User: Here is a nanobody designed against transcription initiation factor IIB from Nitrososphaerota. How does it sit?

Target: MNIKKGDLAACYRLLVKELDLKIPVVDSVQNVARIASKIGLSEKTKRHAIDILRRAEETKISAGKNPMALAATALYISCVIMGEGHTQRDFAEAANITEVTIRNRYKGLFALIKD

Starting nanobody: QVQLQESGGGLVAAGGSLRLSCAASGNVSDIFGMGWYRQAPGKERELVASIVSRRYTNYADSVKGRFTISRDNAKNTVYLAMASLKPEDTAVYYCAAGTYDTIGSSLKDEGMYAYWGQGTQVTVSS

Computed backbone of the complex, before any changes:
Amino acid sequence: MNIKKGDLAACYRLLVKELDLKIPVVDSVQNVARIASKIGLSEKTKRHAIDILRRAEETKISAGKNPMALAATALYISCVIMGEGHTQRDFAEAANITEVTIRNRYKGLFALIKD
Amino acid sequence: QVQLQESGGGLVAAGGSLRLSCAASGNVSDIFGMGWYRQAPGKERELVASIVSRRYTNYADSVKGRFTISRDNAKNTVYLAMASLKPEDTAVYYCAAGTYDTIGSSLKDEGMYAYWGQGTQVTVSS
Repeated sequence: MNIKKGDLAACYRLLVKELDLKIPVVDSVQNVARIASKIGLSEKTKRHAIDILRRAEETKISAGKNPMALAATALYISCVIMGEGHTQRDFAEAANITEVTIRNRYKGLFALIKD
Repeated sequence: QVQLQESGGGLVAAGGSLRLSCAASGNVSDIFGMGWYRQAPGKERELVASIVSRRYTNYADSVKGRFTISRDNAKNTVYLAMASLKPEDTAVYYCAAGTYDTIGSSLKDEGMYAYWGQGTQVTVSS
């Protein structure tokens, strides 16, 4: 039986959820790199987004959520803070998700850096 | 509905220091960031400094190294410590606050800030 790469990722996320494991944000970091490369974002913005994702994992806010959506939203937040001038649409298109998805995630992720 | 109350402006000699305060009240849980803008006579209003939480600060090049923005979360108050003041710093200084509903593409865009204070005059004499 051949197991597709996408099937392995789904299994991984299910195990994380069922076992309540603290897992590195490796998939989200790779997604940050992909999205940031498509848009042309600075290293400073990328590192800040990774820090948001690490905090989201530590507080379990990221549990059960799409890693691509988390990465795109963390990058959008970081881009706004760093003043690089890209829209929600730029990130949604680069991540192949909707702007609604980014809006649904951003308040929760912003809360991690609010204090 | 957020209200902003500025204080600390005044007249100061060149090379002197002032500290501006901006206290936020009302629906303060909706605030994601705050900033200070200034407007000199005959000029466009410009960003001086901004802060998101206590960690993420940004400064205009003209004030870097002389001005410090900080935040006291317990009091919902943002401060602008101004040192080594120059006559060119003479302006009306405005406190501004942005909410989660107004997040757009850049914190440098005045449109990101839904709430503004009345302004406080800072005059630096030579």

Advisor: All structures and binding outcomes here are computed, not measured. Numbering is sequential along each chain, not an antibody scheme.

The binder's CDR3 covers the target's helical residues Tyr76, Val80, Ile81, Tyr106 and Phe110 and reaches its loop at Gly85. CDR2 meets the target's His48, Ile81 and Ile113, while CDR1 touches its Phe110 and Lys114. The best design at any point is the template for the next variant.

User: What about mutating the binder's valine 52 to glutamate and isoleucine 103 to valine?

Advisor: Val52 grazes the target's Ile81, and Ile103 rests on its Tyr76, Val80 and Tyr106. Predicted affinity falls, and no reliable pose emerges. A charge beside a hydrophobic patch may be costly, but the two effects cannot be separated.

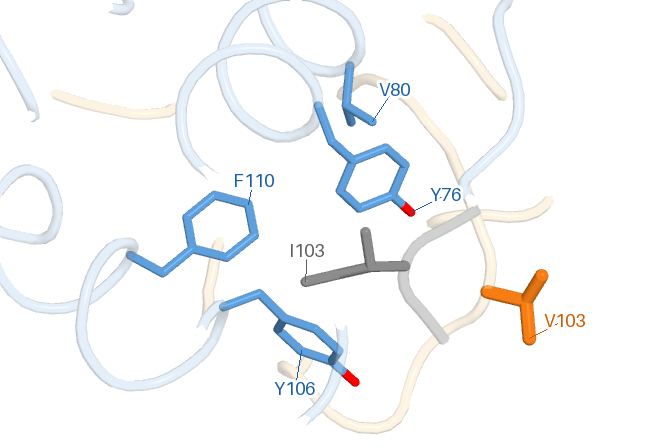
Isoleucine 103 to valine, laid onto the earlier pose near the target's Tyr76, Val80, Tyr106 and Phe110, with the old side chain gray, the new orange and target residues blue. Here and below, any dashes link polar atoms that lie close in one sampled model; the text counts only contacts that most of the models share.

User: And serine 105 to asparagine?

Advisor: Ser105 lies against the target's Gly85. The variant is a poorer predicted binder, with an uncertain pose. An amide may fit this loop less well than a small hydroxyl.

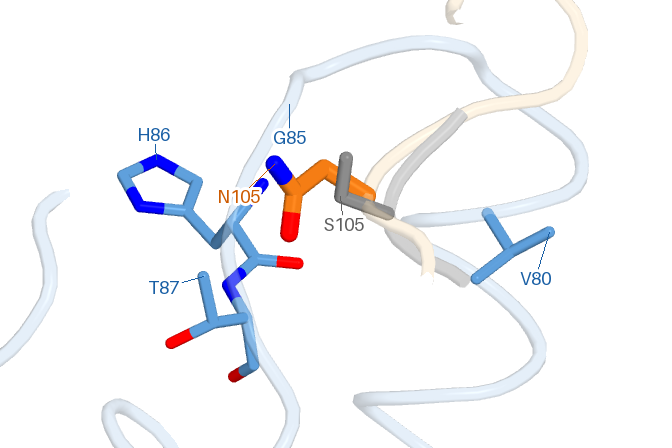
Serine 105 to asparagine, near the target's Val80, Gly85, His86 and Thr87.

User: Serine 105 to arginine?

Advisor: Replacing that same Gly85 contact, it comes out behind in the prediction. Its placement is also unresolved, perhaps because arginine is too long for the site.

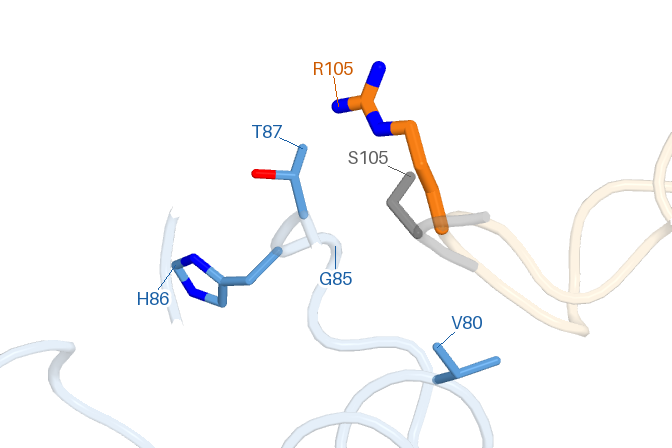
Serine 105 to arginine, near the target's Val80, Gly85, His86 and Thr87.

User: Tyrosine 100 to phenylalanine, with isoleucine 103 to histidine?

Advisor: Tyr100 touches the target's Tyr106, Lys107 and Phe110, while Ile103 covers its Tyr76, Val80 and Tyr106. The pair is favored by the calculation and becomes the template. Phe100 keeps the target's Tyr106 and Lys107, and His103 shifts to its Arg103. These sparser contacts do not explain the gain, and neither mutation can be credited alone.

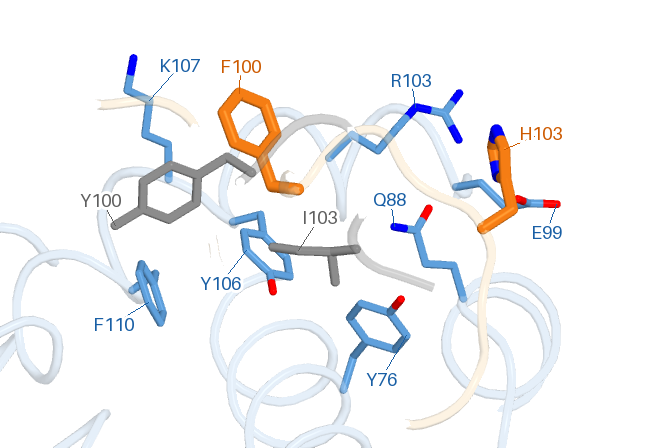
Tyrosine 100 to phenylalanine and isoleucine 103 to histidine, with target residues including Tyr76, Arg103, Tyr106 and Phe110.

User: Leucine 107 to valine?

Advisor: Leu107 now leans on the target's Val80 only. Computed binding goes up, and the mutation is kept. Val107 touches the target's Val80 and Ile81 and forms a backbone-to-backbone hydrogen bond with Val80. The shorter side chain probably lets the chains approach more closely.

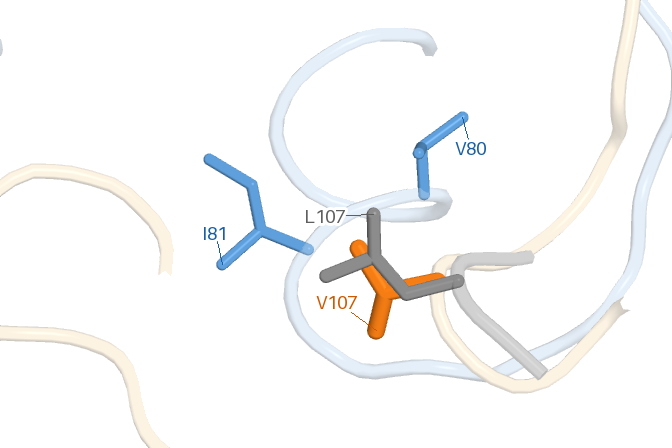
Leucine 107 to valine, beside the target's Val80 and Ile81.

User: Serine 105 to threonine?

Advisor: Ser105 currently meets the target's Gly85 and His86. This is a better predicted binder and the new template. Thr105 also reaches the target's Thr87, and the binder's Phe100 gains the target's Tyr76 and Ile77, though some other CDR3 contacts lapse. Threonine plausibly adds surface while staying compact and keeping the hydroxyl.

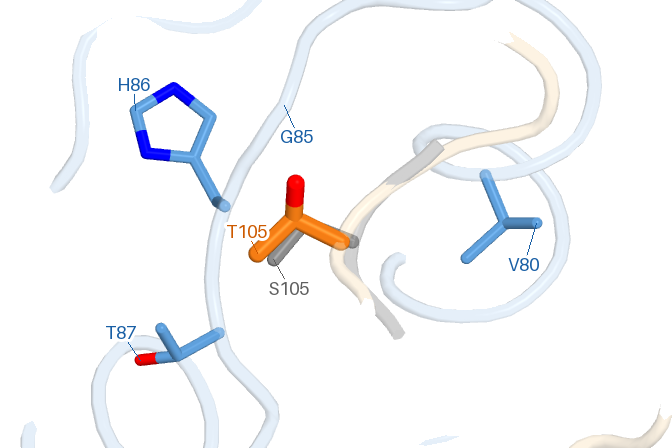
Serine 105 to threonine, near the target's Val80, Gly85, His86 and Thr87.

User: Arginine 54 to histidine?

Advisor: Arg54 makes a salt bridge and a backbone hydrogen bond with the target's Asp115. The calculation disfavors the change. His54 still touches Asp115 but forms neither bond, and the binder's Phe100 loses the target's Tyr76, Ile77 and Val80. Losing polar bonding to Asp115 may be the cause.

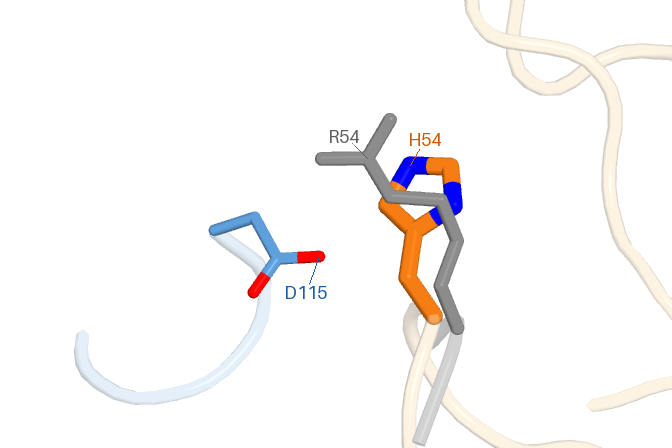
Arginine 54 to histidine, beside the target's Asp115.

User: Arginine 54 to tryptophan, with tyrosine 56 to asparagine?

Advisor: Arg54 holds the target's Asp115, and Tyr56 hydrogen-bonds to its His48 and lies against His48 and Ile81. Predicted affinity falls sharply, with no trustworthy pose. Both CDR2 anchors are probably disturbed, though their shares are unknown.

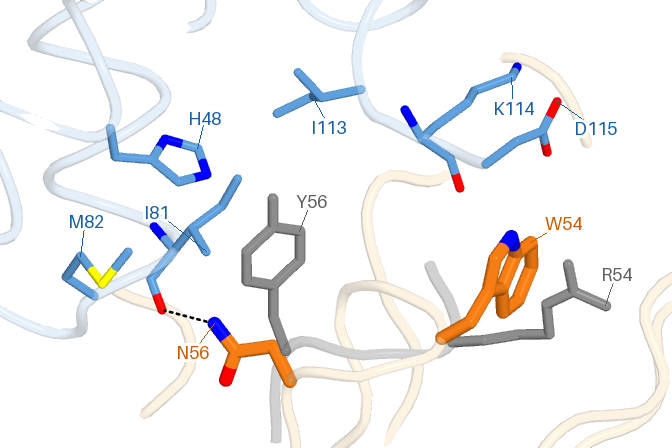
Arginine 54 to tryptophan and tyrosine 56 to asparagine, with target residues including His48, Ile81 and Asp115.

User: Tyrosine 56 to methionine, with valine 107 to leucine?

Advisor: Tyr56 bonds to the target's His48, and Val107 to its Val80 backbone. The variant comes out far behind in the prediction. Met56 still touches the target's His48 and Ile81, and Leu107 its Ile81, but both hydrogen bonds vanish. Leucine already trailed valine here, and losing tyrosine's hydroxyl may add to the cost.

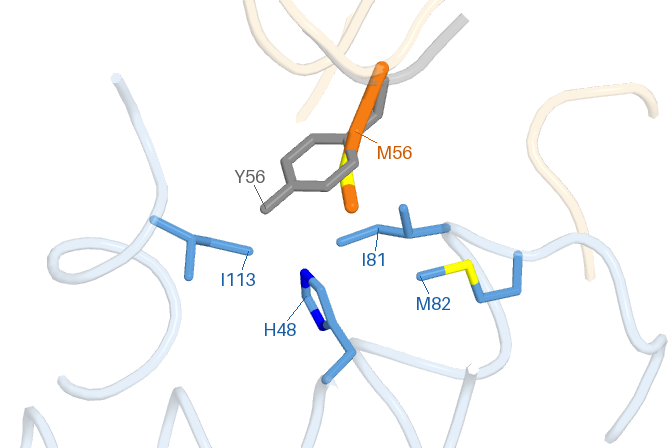
Tyrosine 56 to methionine, near the target's His48, Ile81, Met82 and Ile113.

User: Threonine 102 to valine?

Advisor: Thr102 only brushes the target's Gln88. Computed binding goes down. Val102 finds no lasting partner, and the binder's Phe100 leaves the target's Tyr76 and Ile77, suggesting an indirect effect on loop shape.

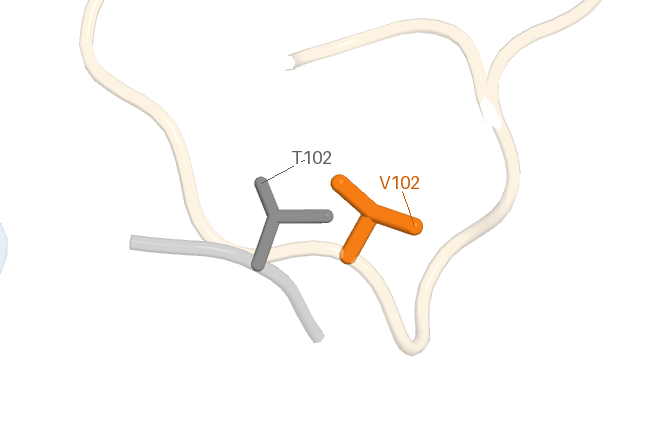
Threonine 102 to valine, with no target residue close enough to draw.

User: Phenylalanine 100 to isoleucine, with valine 107 to serine?

Advisor: Phe100 spans the target's Tyr76, Ile77, Val80, Tyr106 and Phe110, and Val107 covers its Val80 and Ile81. This is a much poorer predicted binder. Ile100 loses the target's Ile77, Val80 and Phe110 while gaining its Arg103. Ser107 hydrogen-bonds to the target's Val80 backbone but gives up the nonpolar contacts. Together they likely leave too much hydrophobic surface uncovered.

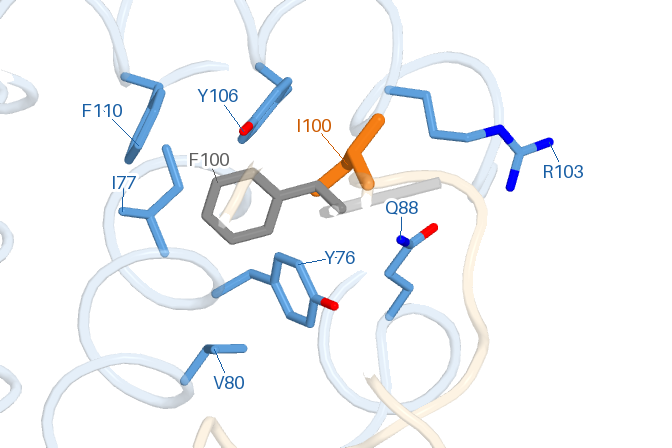
Phenylalanine 100 to isoleucine, with target residues including Tyr76, Ile77, Val80, Tyr106 and Phe110.

User: Threonine 105 to glutamine?

Advisor: Thr105 sits along the target's Gly85, His86 and Thr87. Predicted affinity falls. Gln105 keeps all three, but the binder's Phe100 loses the target's Tyr76, Ile77 and Val80. The longer side chain may shift CDR3.

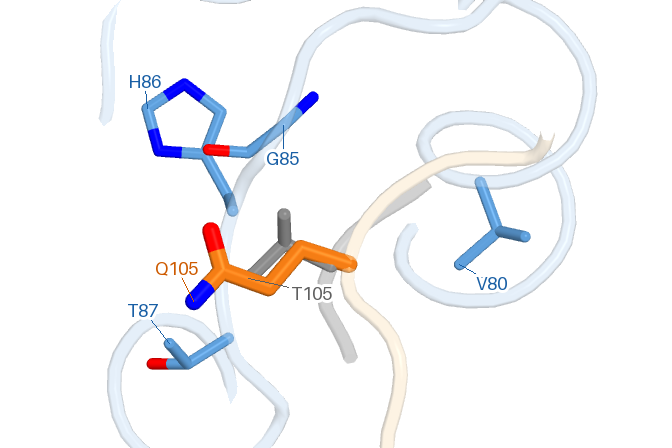
Threonine 105 to glutamine, near the target's Val80, Gly85, His86 and Thr87.

User: Threonine 105 to aspartate?

Advisor: Starting from those same three loop contacts, this variant is strongly disfavored by the calculation. Asp105 retains them, and Phe100 slips as it does with glutamine. The contacts do not explain the larger penalty, which might come from partly burying a charge.

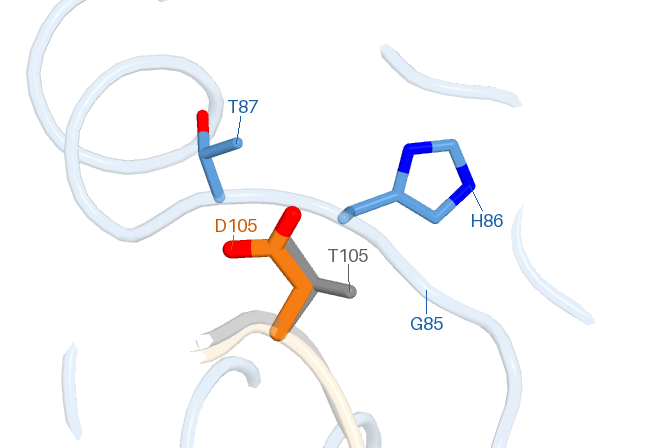
Threonine 105 to aspartate, beside the target's Gly85, His86 and Thr87.

User: Serine 53 to glutamine, with phenylalanine 100 to lysine?

Advisor: Ser53 hydrogen-bonds to the target's Asp115, while Phe100 fills the hydrophobic patch and bonds through its backbone to the target's Gln88. Computed binding goes down steeply. Gln53 merely touches Asp115, and Lys100 keeps only the target's Phe110. Lysine seems ill suited to this patch, though either mutation could contribute.

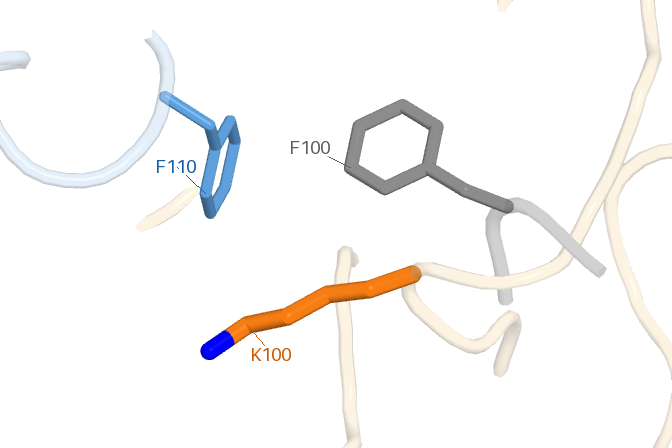
Phenylalanine 100 to lysine near the target's Phe110, with the old binder laid onto the new pose.

User: Arginine 54 to serine, with aspartate 101 to glutamate?

Advisor: Arg54 pairs with the target's Asp115, and Asp101 hydrogen-bonds to its Tyr106. Predicted affinity is about unchanged, so the template stays. Ser54 trades the salt bridge for a hydrogen bond to Asp115 and keeps the backbone bond. Glu101 gains a salt bridge to the target's Arg103 but loses a backbone bond to its Tyr106. The exchanges may cancel.

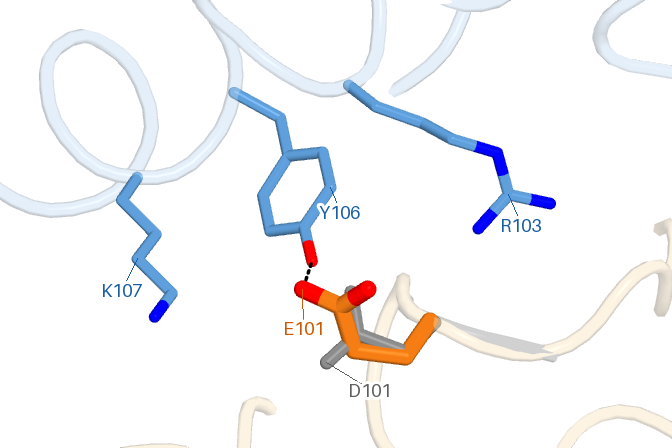
Aspartate 101 to glutamate, near the target's Arg103, Tyr106 and Lys107.

User: Arginine 54 to serine, with asparagine 58 to histidine?

Advisor: Arg54 again starts on the target's Asp115, and Asn58 scarcely reaches its Ile81. The pair comes out ahead in the prediction and is carried forward. Ser54 hydrogen-bonds to Asp115, while His58 bonds to the backbone of the target's Ile81 and Met82 and rests against Met82. That added contact is a plausible reason, but neither mutation is tested alone.

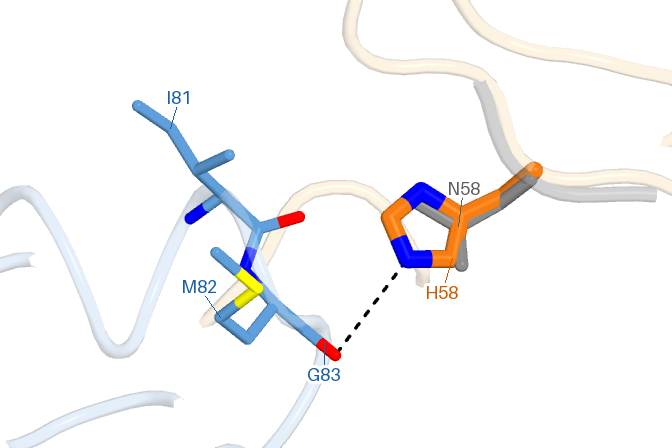
Asparagine 58 to histidine, beside the target's Ile81, Met82 and Gly83.

User: Which design is best overall?

Advisor: That last variant, carrying Ser54, His58, Phe100, His103, Thr105 and Val107. It is a far better predicted binder than the start, with a moderately confident modelled interface.

Final nanobody: QVQLQESGGGLVAAGGSLRLSCAASGNVSDIFGMGWYRQAPGKERELVASIVSSRYTHYADSVKGRFTISRDNAKNTVYLAMASLKPEDTAVYYCAAGTFDTHGTSVKDEGMYAYWGQGTQVTVSS

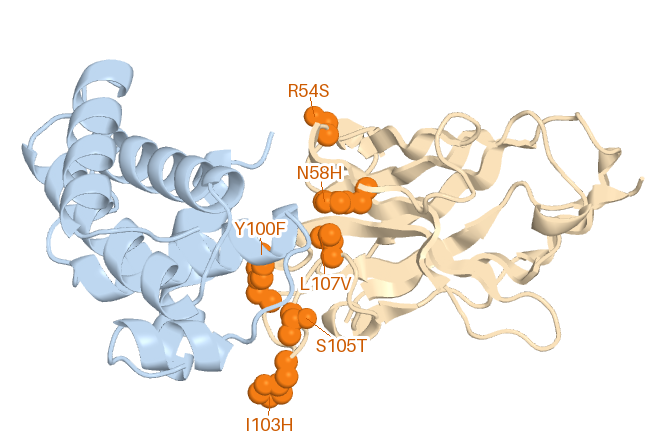
The whole final complex, with the target pale blue, the binder pale orange and side chains that differ from the start as orange spheres.

User: So what does this target want from a binder?

Advisor: The predictions favor an aromatic ring at binder position 100, covering the target's Tyr76, Ile77, Val80, Tyr106 and Phe110. They favor compact valine at 107, against the target's Val80 and Ile81, and threonine at 105, along its Gly85 to Thr87 loop. In CDR2, they favor tyrosine at 56 for the target's His48, histidine at 58 for its Ile81 and Met82 backbone, and hydrogen bonding from 54 to its Asp115, where a salt bridge appears optional.

They disfavor amides or charges at 105, leucine at 107, valine at 102, rings at 54 and charges beside the hydrophobic patch at 52 or 100. The preferences at 52, 56, 58 and 100 rest on paired mutations and are less certain.